# Study Guide: Binder Substitutions Against a DUF29 Domain-Containing Protein

The target is a DUF29 domain-containing protein from Cyanophyceae.

Target sequence: MEDLAKNEKRRVRSLLEQIIRHLLLYQYWDLEKQRNTNHCAAEIISFRNQVNEDLSANLRNYLEKNFSIIYSNGLDYVKAKTDLTDLPELCPYTLEQILDKNWLP

Starting binder, the first current lead: MSEEFERELEEFLRYLERKGAEGHAVYRQAYEALRAARGDPARLRRLLRDLARAKPDPEQRRRARRALRALER

Folding the sequences together gives this model.
């Protein structure tokens, strides 16, 4: 019971980090540098499908409570992958936007 | 820093605090970051620039732009 709840939290946090990572790449690398956006858009769709499949009110609250660290991890990855210098220190998206299947920056 | 800037920053902080109390972490993180940066104009400028470009809502963007312009005057 407790182990299943911990696994669900780890899974949704990992999925949210993946969505944030690809949103940052989509907005700040692909669009800003006039690159093809198809890969990031496809990954975002896939990760949103997965996280929304099992998202509960409790898990959503967990993501809101851990919002800053989840963003920081996604940001760190993008900083390591790219030479971008204009990435925002604070997450520029709401959790609602991150999870919204119909939204891109 | 000018009286105009301090007034704009206080109004923006009140807005962010109110929105954060509604449960949205994005506003709480902005509120706390701006409060921590008080007295540091370079950090305030960077944060306000980022917030003026962020996506949560047009009102946040407008308030961030007003504060940024007041800081740069």
């Amino acid at each position: 019971m407790e182990d299943l709840a911990k696994n669900e939290k780890r899974r949704v946090r990992s999925l949210l980090e993946q969505i944030i990572r690809h949103l940052l790449l989509y907005q700040y690398w692909d669009l800003e540098k006039q690159r093809n956006t198809n890969h990031c858009a496809a990954e975002i769709i896939s990760f949103r499908n997965q996280v929304n499949e099992d998202l509960s009110a409790n898990l959503r609250n967990y993501l809101e409570k851990n919002f800053s660290i989840i963003y920081s991890n996604g940001l760190d990855y993008v900083k390591a992958k790219t030479d971008l210098t204009d990435l925002p220190e604070l997450c520029p998206y709401t959790l609602e936007q991150i999870l919204d299947k119909n939204w891109l920056p | 820093m000018s009286e105009e800037f301090e007034r704009e920053l206080e109004e923006f902080l009140r807005y962010l605090e109110r929105k954060g109390a509604e449960g949205h972490a994005v506003y709480r993180q902005a509120y706390e970051a701006l409060r921590a940066a008080r007295g540091d104009p370079a950090r305030l400028r960077r944060l306000l620039r980022d917030l003026a470009r962020a996506k949560p809502d047009p009102e946040q963007r407008r308030r961030a732009r007003r504060a940024l312009r007041a800081l740069e005057r």

Every structure and every outcome below is computed; none has been measured.

## 1. Mutant A33E

Ala33 lies on the binder's helix 2, where its small side chain rests against the target's Leu90. What happens when this substitution puts a glutamate there?

Result: The mutant is far inferior by the score, and the current lead stays. The modelling gives no placement reliable enough to show what Glu33 touches. A likely reason is that a longer, negatively charged side chain is a poor match for greasy Leu90.

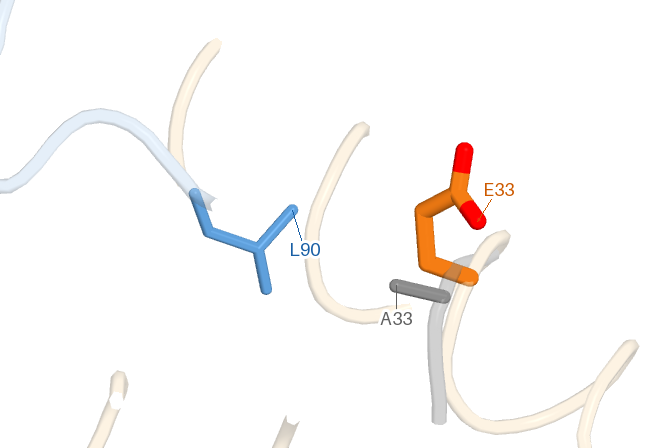
Close-up of A33E beside the target's Leu90, with the old side chain in gray, the new one in orange and the target in blue. These views use one predicted model apiece and draw its polar contacts as dashes; the text counts only contacts that most of the models share.

## 2. Mutant D50W

Asp50, on binder helix 3, sits against the target's Pro88 and its side chain hydrogen-bonds to the backbone of Glu89. It also lies close to Asp86, a residue of the same charge. Does tryptophan, which removes that like-charge pairing, do better?

Result: This substitution is expected to reduce affinity sharply, so the current lead is unchanged. No dependable contacts can be read for Trp50. Tryptophan is large and mostly nonpolar, so it probably cannot replace the compact, polar link to Glu89.

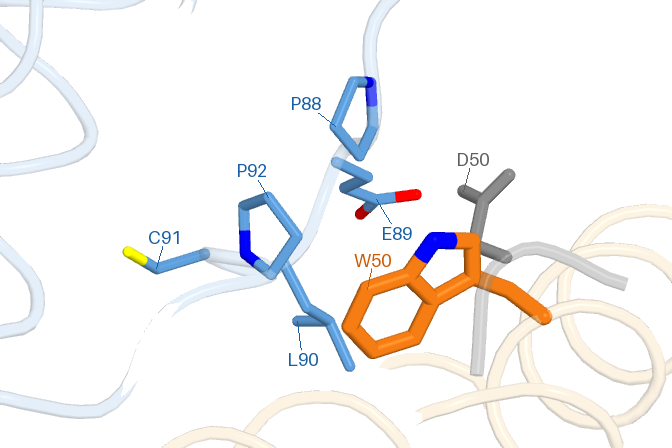
Close-up of D50W with the target's Pro88, Glu89, Leu90, Cys91 and Pro92.

## 3. Mutant R28M, R53T

Two arginines change together. The side chain of Arg28, on helix 2, hydrogen-bonds to the backbone of the target's Glu64, while Arg53, on helix 3, forms a salt bridge with Asp86. How does the binder fare with methionine and threonine in their places?

Result: By the score, the double mutant is far inferior to the current lead, which is kept. Its predicted placement is too uncertain to reveal new contacts. Both substitutions remove positive charge, and neither new side chain can form a salt bridge with Asp86, which may explain the loss. The pair does not show which change matters more.

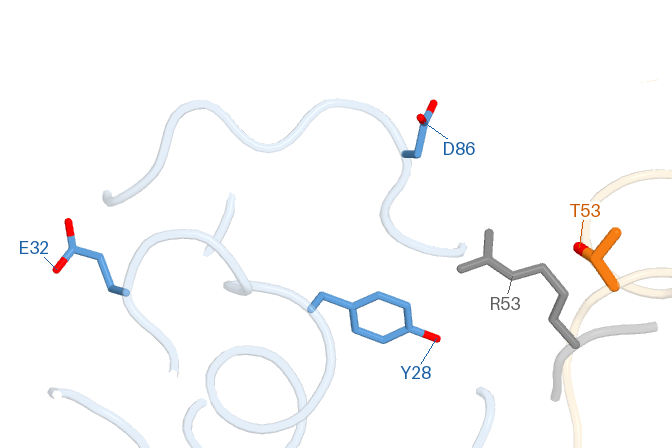
Close-up of R53T with the target's Tyr28, Glu32 and Asp86.

## 4. Mutant L47V, K55R

Leu47 on helix 3 presses against the target's Leu90. Lys55, in the loop after that helix, lies against Tyr93, Trp103 and Pro105, and its backbone hydrogen-bonds to Pro92 and Gln97. Can valine and arginine, both conservative choices, take over?

Result: Affinity is expected to fall greatly, and the current lead stands. The new side chains have no trustworthy position in the model. Valine is smaller than leucine and may fill the space beside Leu90 less well, but the effect of K55R cannot be separated from that of L47V.

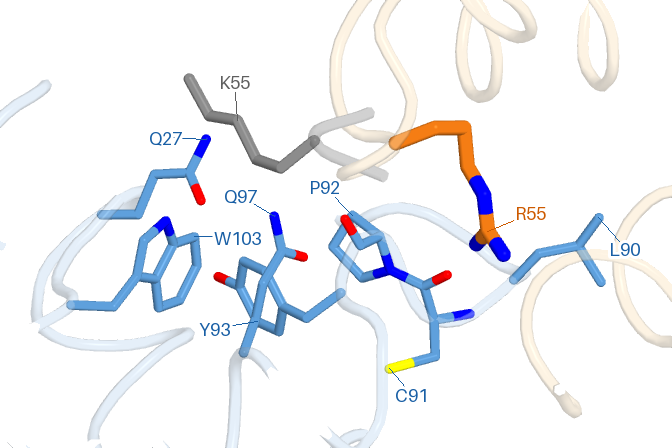
Close-up of K55R, laid onto the earlier design's pose, with the target's Gln27, Leu90, Cys91, Pro92, Tyr93, Gln97 and Trp103.

## 5. Mutant A33Y, L51M

Ala33 returns, this time with tyrosine, which is large but uncharged. Leu51 on helix 3, which only grazes the target's Leu90, becomes methionine. Is the bigger, greasier pair an improvement?

Result: The mutant is far inferior by the score and is not carried forward. Again the model settles on no reliable arrangement. Tyrosine is much bulkier than alanine, so crowding near Leu90 is a plausible cause, though L51M may contribute.

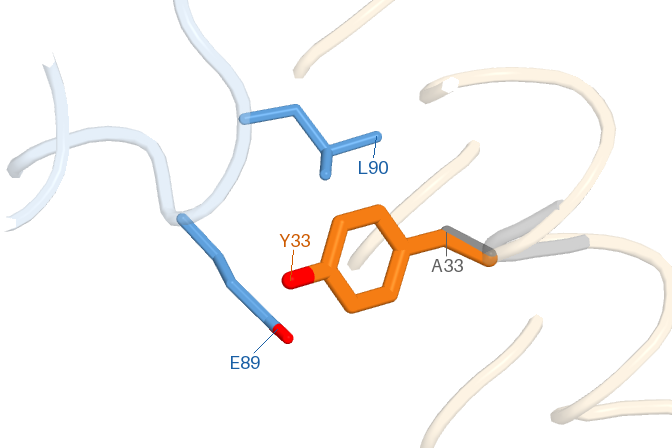
Close-up of A33Y, laid onto the earlier design's pose, with the target's Glu89 and Leu90.

## 6. Mutant R46F

Arg46 is on helix 3 and has no steady contact with the target. Would a phenylalanine put this idle position to work?

Result: The substitution is expected to reduce affinity, and the current lead remains. Phe46 does find a partner, resting against the target's Glu89, and Leu51 now sits firmly on Leu90. In exchange, Lys55 loses Pro105 and Pro56 loses Thr94. An aromatic ring is probably a weak partner for a charged glutamate, so the new contact may not repay those losses.

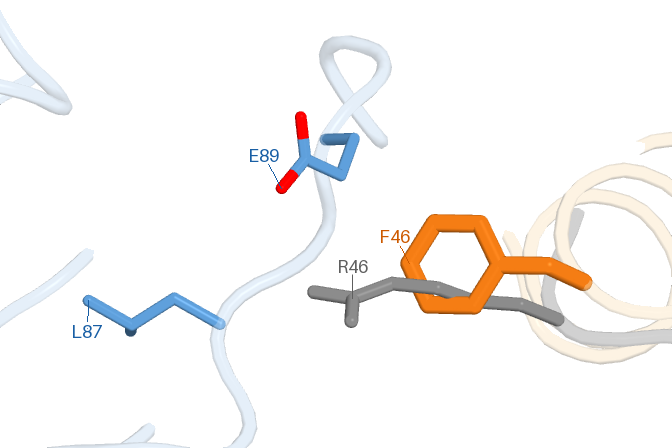
Close-up of R46F with the target's Leu87 and Glu89.

## 7. Mutant R46I, L47M

Position 46, still without a steady contact in the current lead, now receives isoleucine. Its neighbor Leu47, which rests on the target's Leu90, becomes methionine. Does this nonpolar pair suit helix 3?

Result: Far inferior by the score, the double mutant is set aside. It has no dependable predicted contacts. R46I removes a positive charge from a helix that faces the acidic Asp86 and Glu89, which may hurt, but the share due to L47M is unknown.

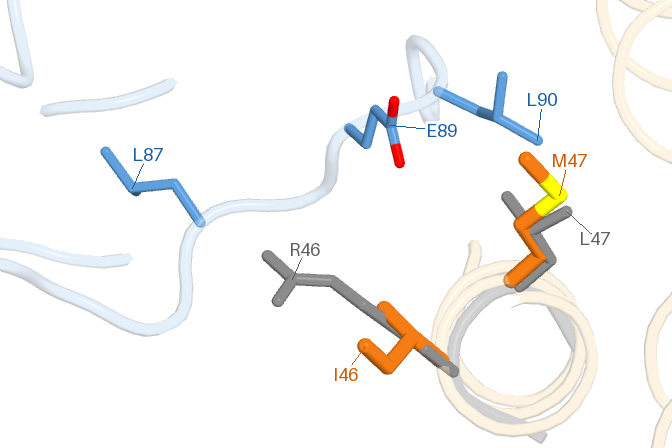
Close-up of R46I and L47M with the target's Leu87, Glu89 and Leu90.

## 8. Mutant A25G, Q60Y

Ala25, on helix 2, makes a backbone hydrogen bond to the target's Glu64 and touches both Glu64 and Phe67. Gln60, on helix 4, has no steady contact. What follows when the first becomes glycine and the second tyrosine?

Result: The mutant is far superior by the score and becomes the current lead, carrying both substitutions. Gly25 keeps the backbone hydrogen bond but gives up the side-chain contacts, Tyr60 still touches nothing steadily, and Val26 gains Tyr93. The smaller glycine may let helix 2 sit more comfortably, yet these contacts do not account for so large a gain, and neither substitution can claim it alone.

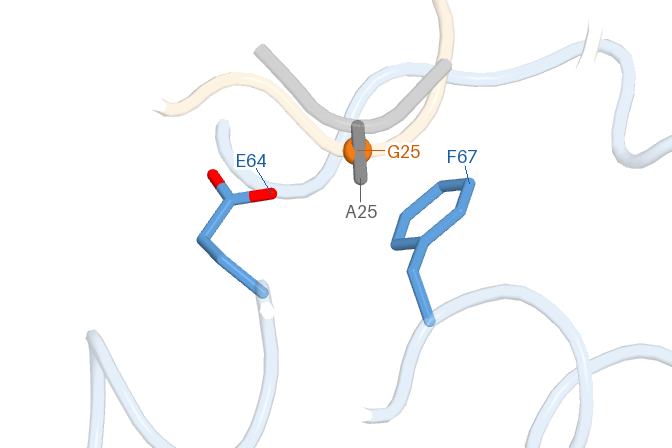
Close-up of A25G with the target's Glu64 and Phe67.

## 9. Mutant V26W, P56M

In the current lead, Val26 on helix 2 nestles against the target's Phe67, Tyr93 and Thr94, and Pro56 in the loop meets Thr94. Do the larger tryptophan and methionine grip better?

Result: Affinity is expected to drop sharply; the current lead is retained. On paper the contacts look respectable. Trp26 touches Phe67, Cys91 and Thr94 and its side chain hydrogen-bonds to the backbone of Cys91, while Met56 reaches Tyr93 and Thr94. Lys55, however, loses Tyr93. The contacts do not explain the size of the drop, although tryptophan's bulk may strain the fit.

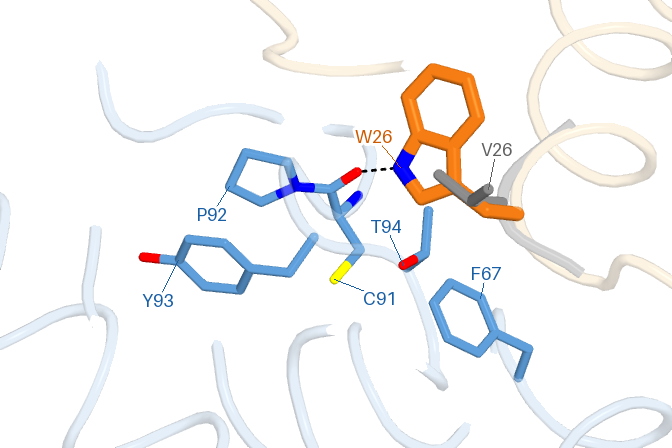
Close-up of V26W with the target's Phe67, Cys91, Pro92, Tyr93 and Thr94.

## 10. Mutant Q29E, D50S

Gln29 on helix 2 lies against the target's Phe67, Leu90 and Cys91, and its side chain hydrogen-bonds to the backbone of Cys91. Asp50 on helix 3 touches Pro88 and hydrogen-bonds to the backbone of Glu89. How well do glutamate and serine serve instead?

Result: The double mutant is inferior by the score, so the current lead holds. Glu29 turns to Ser68, and Ser50 makes only marginal contact with Pro88 and Glu89. Ala33 and Leu47 also come away from Leu90, and Lys55 from Pro105. Serine is shorter than aspartate and may not hold the same polar link, but the pair leaves the blame undivided.

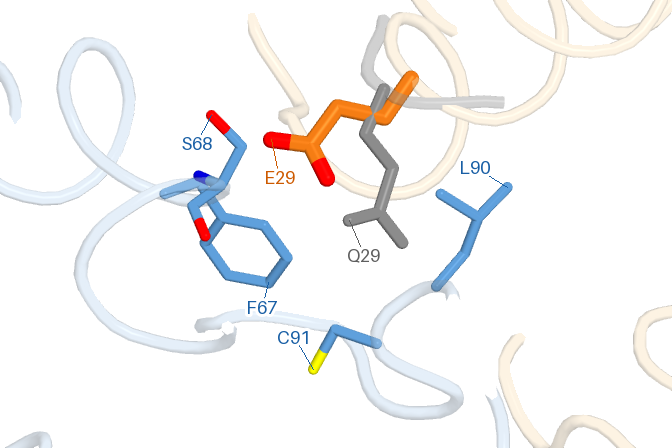
Close-up of Q29E with the target's Phe67, Ser68, Leu90 and Cys91.

## 11. Mutant R28Q, L47I

Arg28's side chain hydrogen-bonds to the backbone of the target's Glu64, and Leu47 presses on Leu90. Can glutamine, polar but uncharged, and isoleucine, a close relative of leucine, stand in?

Result: The mutant is expected to reduce affinity and is dropped. Gln28 and Ile47 have only faint contact with Glu64 and Leu90. Arg53 gains a side-chain hydrogen bond to the backbone of Asp86, but Arg43 loses its salt bridge with Glu89, Lys55 loses Pro105 and Pro56 loses Thr94. Glutamine's lack of positive charge near Glu64 may be part of the cause.

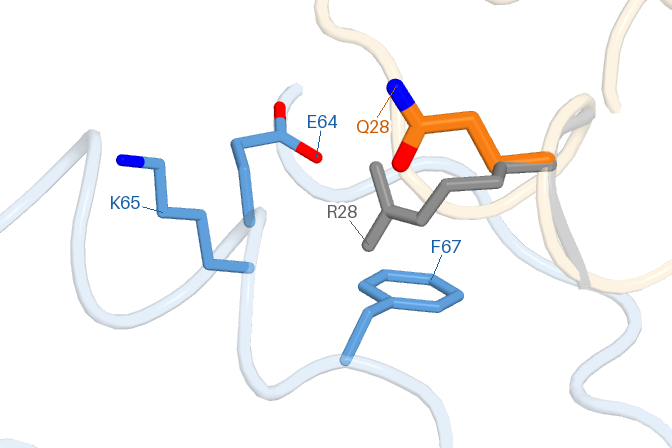
Close-up of R28Q with the target's Glu64, Lys65 and Phe67.

## 12. Mutant V26T

Val26, which touches the target's Phe67, Tyr93 and Thr94, is replaced by threonine, similar in size but carrying a hydroxyl group. Does the added polarity matter?

Result: By the score the two are about level, and the current lead keeps valine. Thr26 holds all three contacts and adds a side-chain hydrogen bond to the backbone of Tyr93. Tyr27 of the binder also reaches Thr94, but Gln29 lets go of Phe67 and Cys91. Gains and losses may roughly cancel.

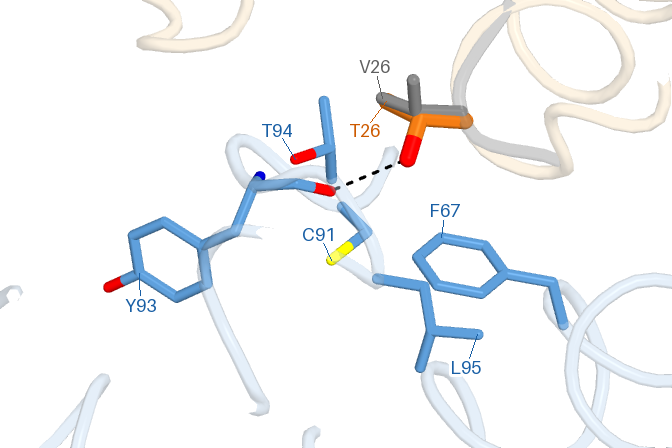
Close-up of V26T with the target's Phe67, Cys91, Tyr93, Thr94 and Leu95.

## 13. Mutant P56V

Pro56, in the loop after helix 3, rests against the target's Thr94. What does valine do there?

Result: The substitution is expected to enhance affinity, and the mutant becomes the current lead. Val56 stays against Thr94 and adds a backbone-to-backbone hydrogen bond with Pro92. Proline lacks the backbone N–H that valine has, so the gain plausibly comes from this extra hydrogen-bonding ability.

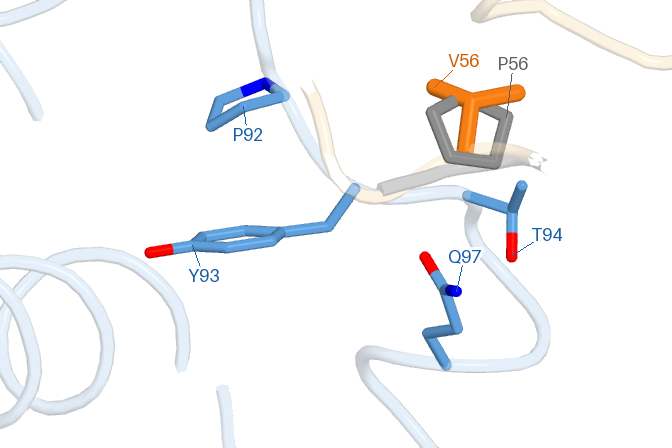
Close-up of P56V with the target's Pro92, Tyr93, Thr94 and Gln97.

## 14. Mutant Q29E

Gln29 touches the target's Phe67, Leu90 and Cys91 and bonds through its side chain to the backbone of Cys91. Glutamate is tested here on its own. Is the charge a burden?

Result: No clear difference from the current lead emerges by the score, so glutamine stays. Glu29 leaves those partners and settles against Ser68, a polar neighbor that may offset what is lost. Since Q29E alone is nearly neutral, D50S looks the likelier burden in the earlier pair, though the lead has changed since.

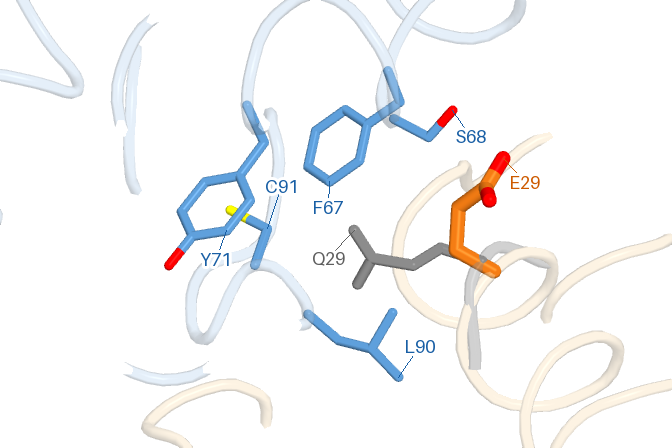
Close-up of Q29E with the target's Phe67, Ser68, Tyr71, Leu90 and Cys91.

## 15. Mutant G25H, A54W

Gly25 hydrogen-bonds through its backbone to the target's Glu64, and Ala54, in the loop, touches Pro92. Would histidine and tryptophan add useful surface?

Result: Far inferior by the score, this mutant leaves the current lead in place. Yet contacts increase at both sites: His25 keeps the backbone bond, touches Phe67 and hydrogen-bonds through its side chain to the backbone of Tyr93, while Trp54 spans Pro88, Leu90, Cys91 and Pro92. The binder moves on the target, however, and Val26 and Gln29 lose Phe67 while Leu47 loses Leu90. Two bulky side chains probably displace the better-fitting helix.

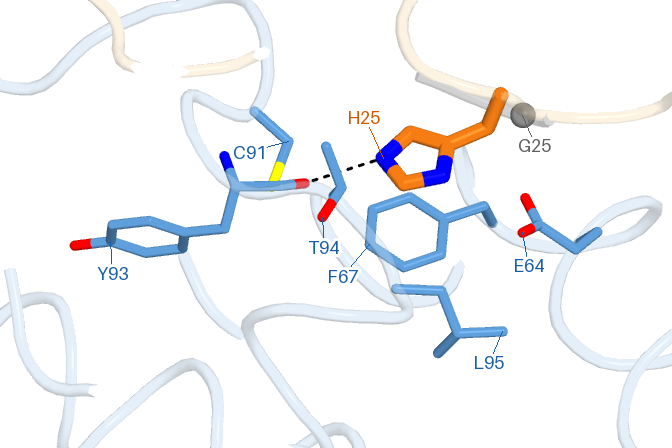
Close-up of G25H with the target's Glu64, Phe67, Cys91, Tyr93, Thr94 and Leu95.

## 16. Mutant L51A, K55H

Leu51 on helix 3 lies against the target's Leu90 in the current lead. Lys55 touches Tyr93, Trp103 and Pro105, with backbone hydrogen bonds to Pro92 and Gln97. What do alanine and histidine change?

Result: The mutant is superior by the score and becomes the current lead with both substitutions. His55 preserves every contact of Lys55, while Ala51 only skims Leu90. Around them, Val26 gains Cys91, Ala30 gains Leu90 and Leu47 gains Glu89; Gln29 loses Phe67 and Cys91, and Ala33 loses Leu90. The smaller Ala51 may give neighbors room to settle, but the two effects are not separated.

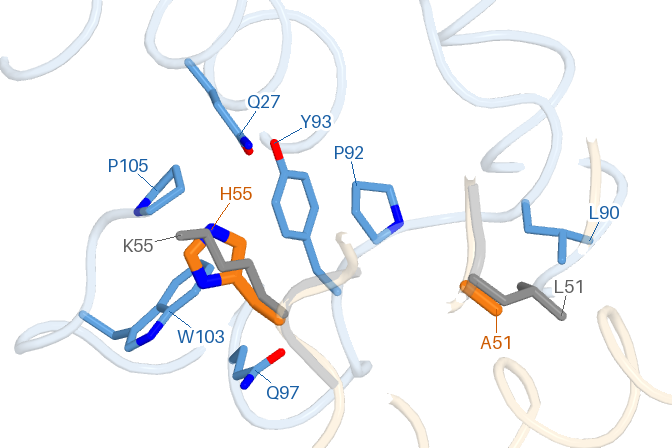
Close-up of L51A and K55H with the target's Gln27, Leu90, Pro92, Tyr93, Gln97, Trp103 and Pro105.

## The Best Design

The overall best is the last lead, which carries A25G, L51A, K55H, P56V and Q60Y. It is far superior to the starting binder by the score.

Final sequence: MSEEFERELEEFLRYLERKGAEGHGVYRQAYEALRAARGDPARLRRLLRDAARAHVDPEYRRRARRALRALER

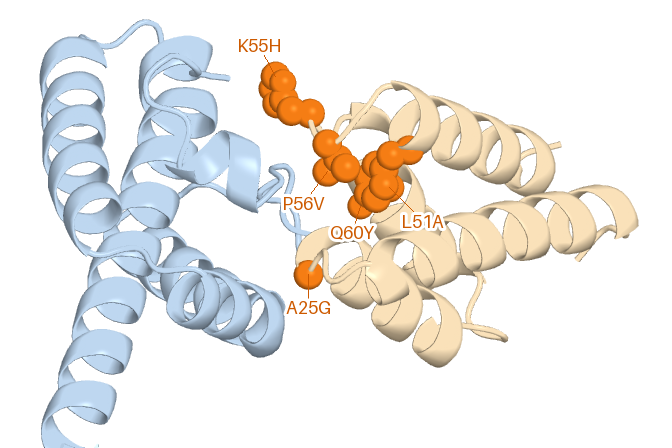
The whole final complex, with the target in pale blue, the binder in pale orange and the side chains that differ from the start as orange spheres.

## What This Target Wants from a Binder

The predictions favor a compact helix 2. Position 25 should be small: glycine appears in a much better design, and histidine in a much worse one, though each had a companion. Position 26 suits a mid-sized side chain, valine or threonine, against Phe67 and Thr94. Position 29 tolerates glutamine or glutamate. Alanine is the safest choice at position 33, where both larger residues fare badly.

Helix 3 faces acidic Asp86 and Glu89, so the arginines at 43, 49 and 53 make sensible partners, although 43 and 49 are never changed directly. Asp50 seems worth keeping for its hydrogen bonds to the target's backbone, despite Asp86 nearby. Leucine at 47 suits Leu90; its replacements all sit in poorer designs, but never alone. Nonpolar residues at position 46 are best avoided.

In the loop, valine at 56 is the clearest single gain, and histidine at 55 keeps the contacts with Tyr93, Trp103 and Pro105. The broader lesson is that added bulk can create contacts and still be predicted to weaken binding.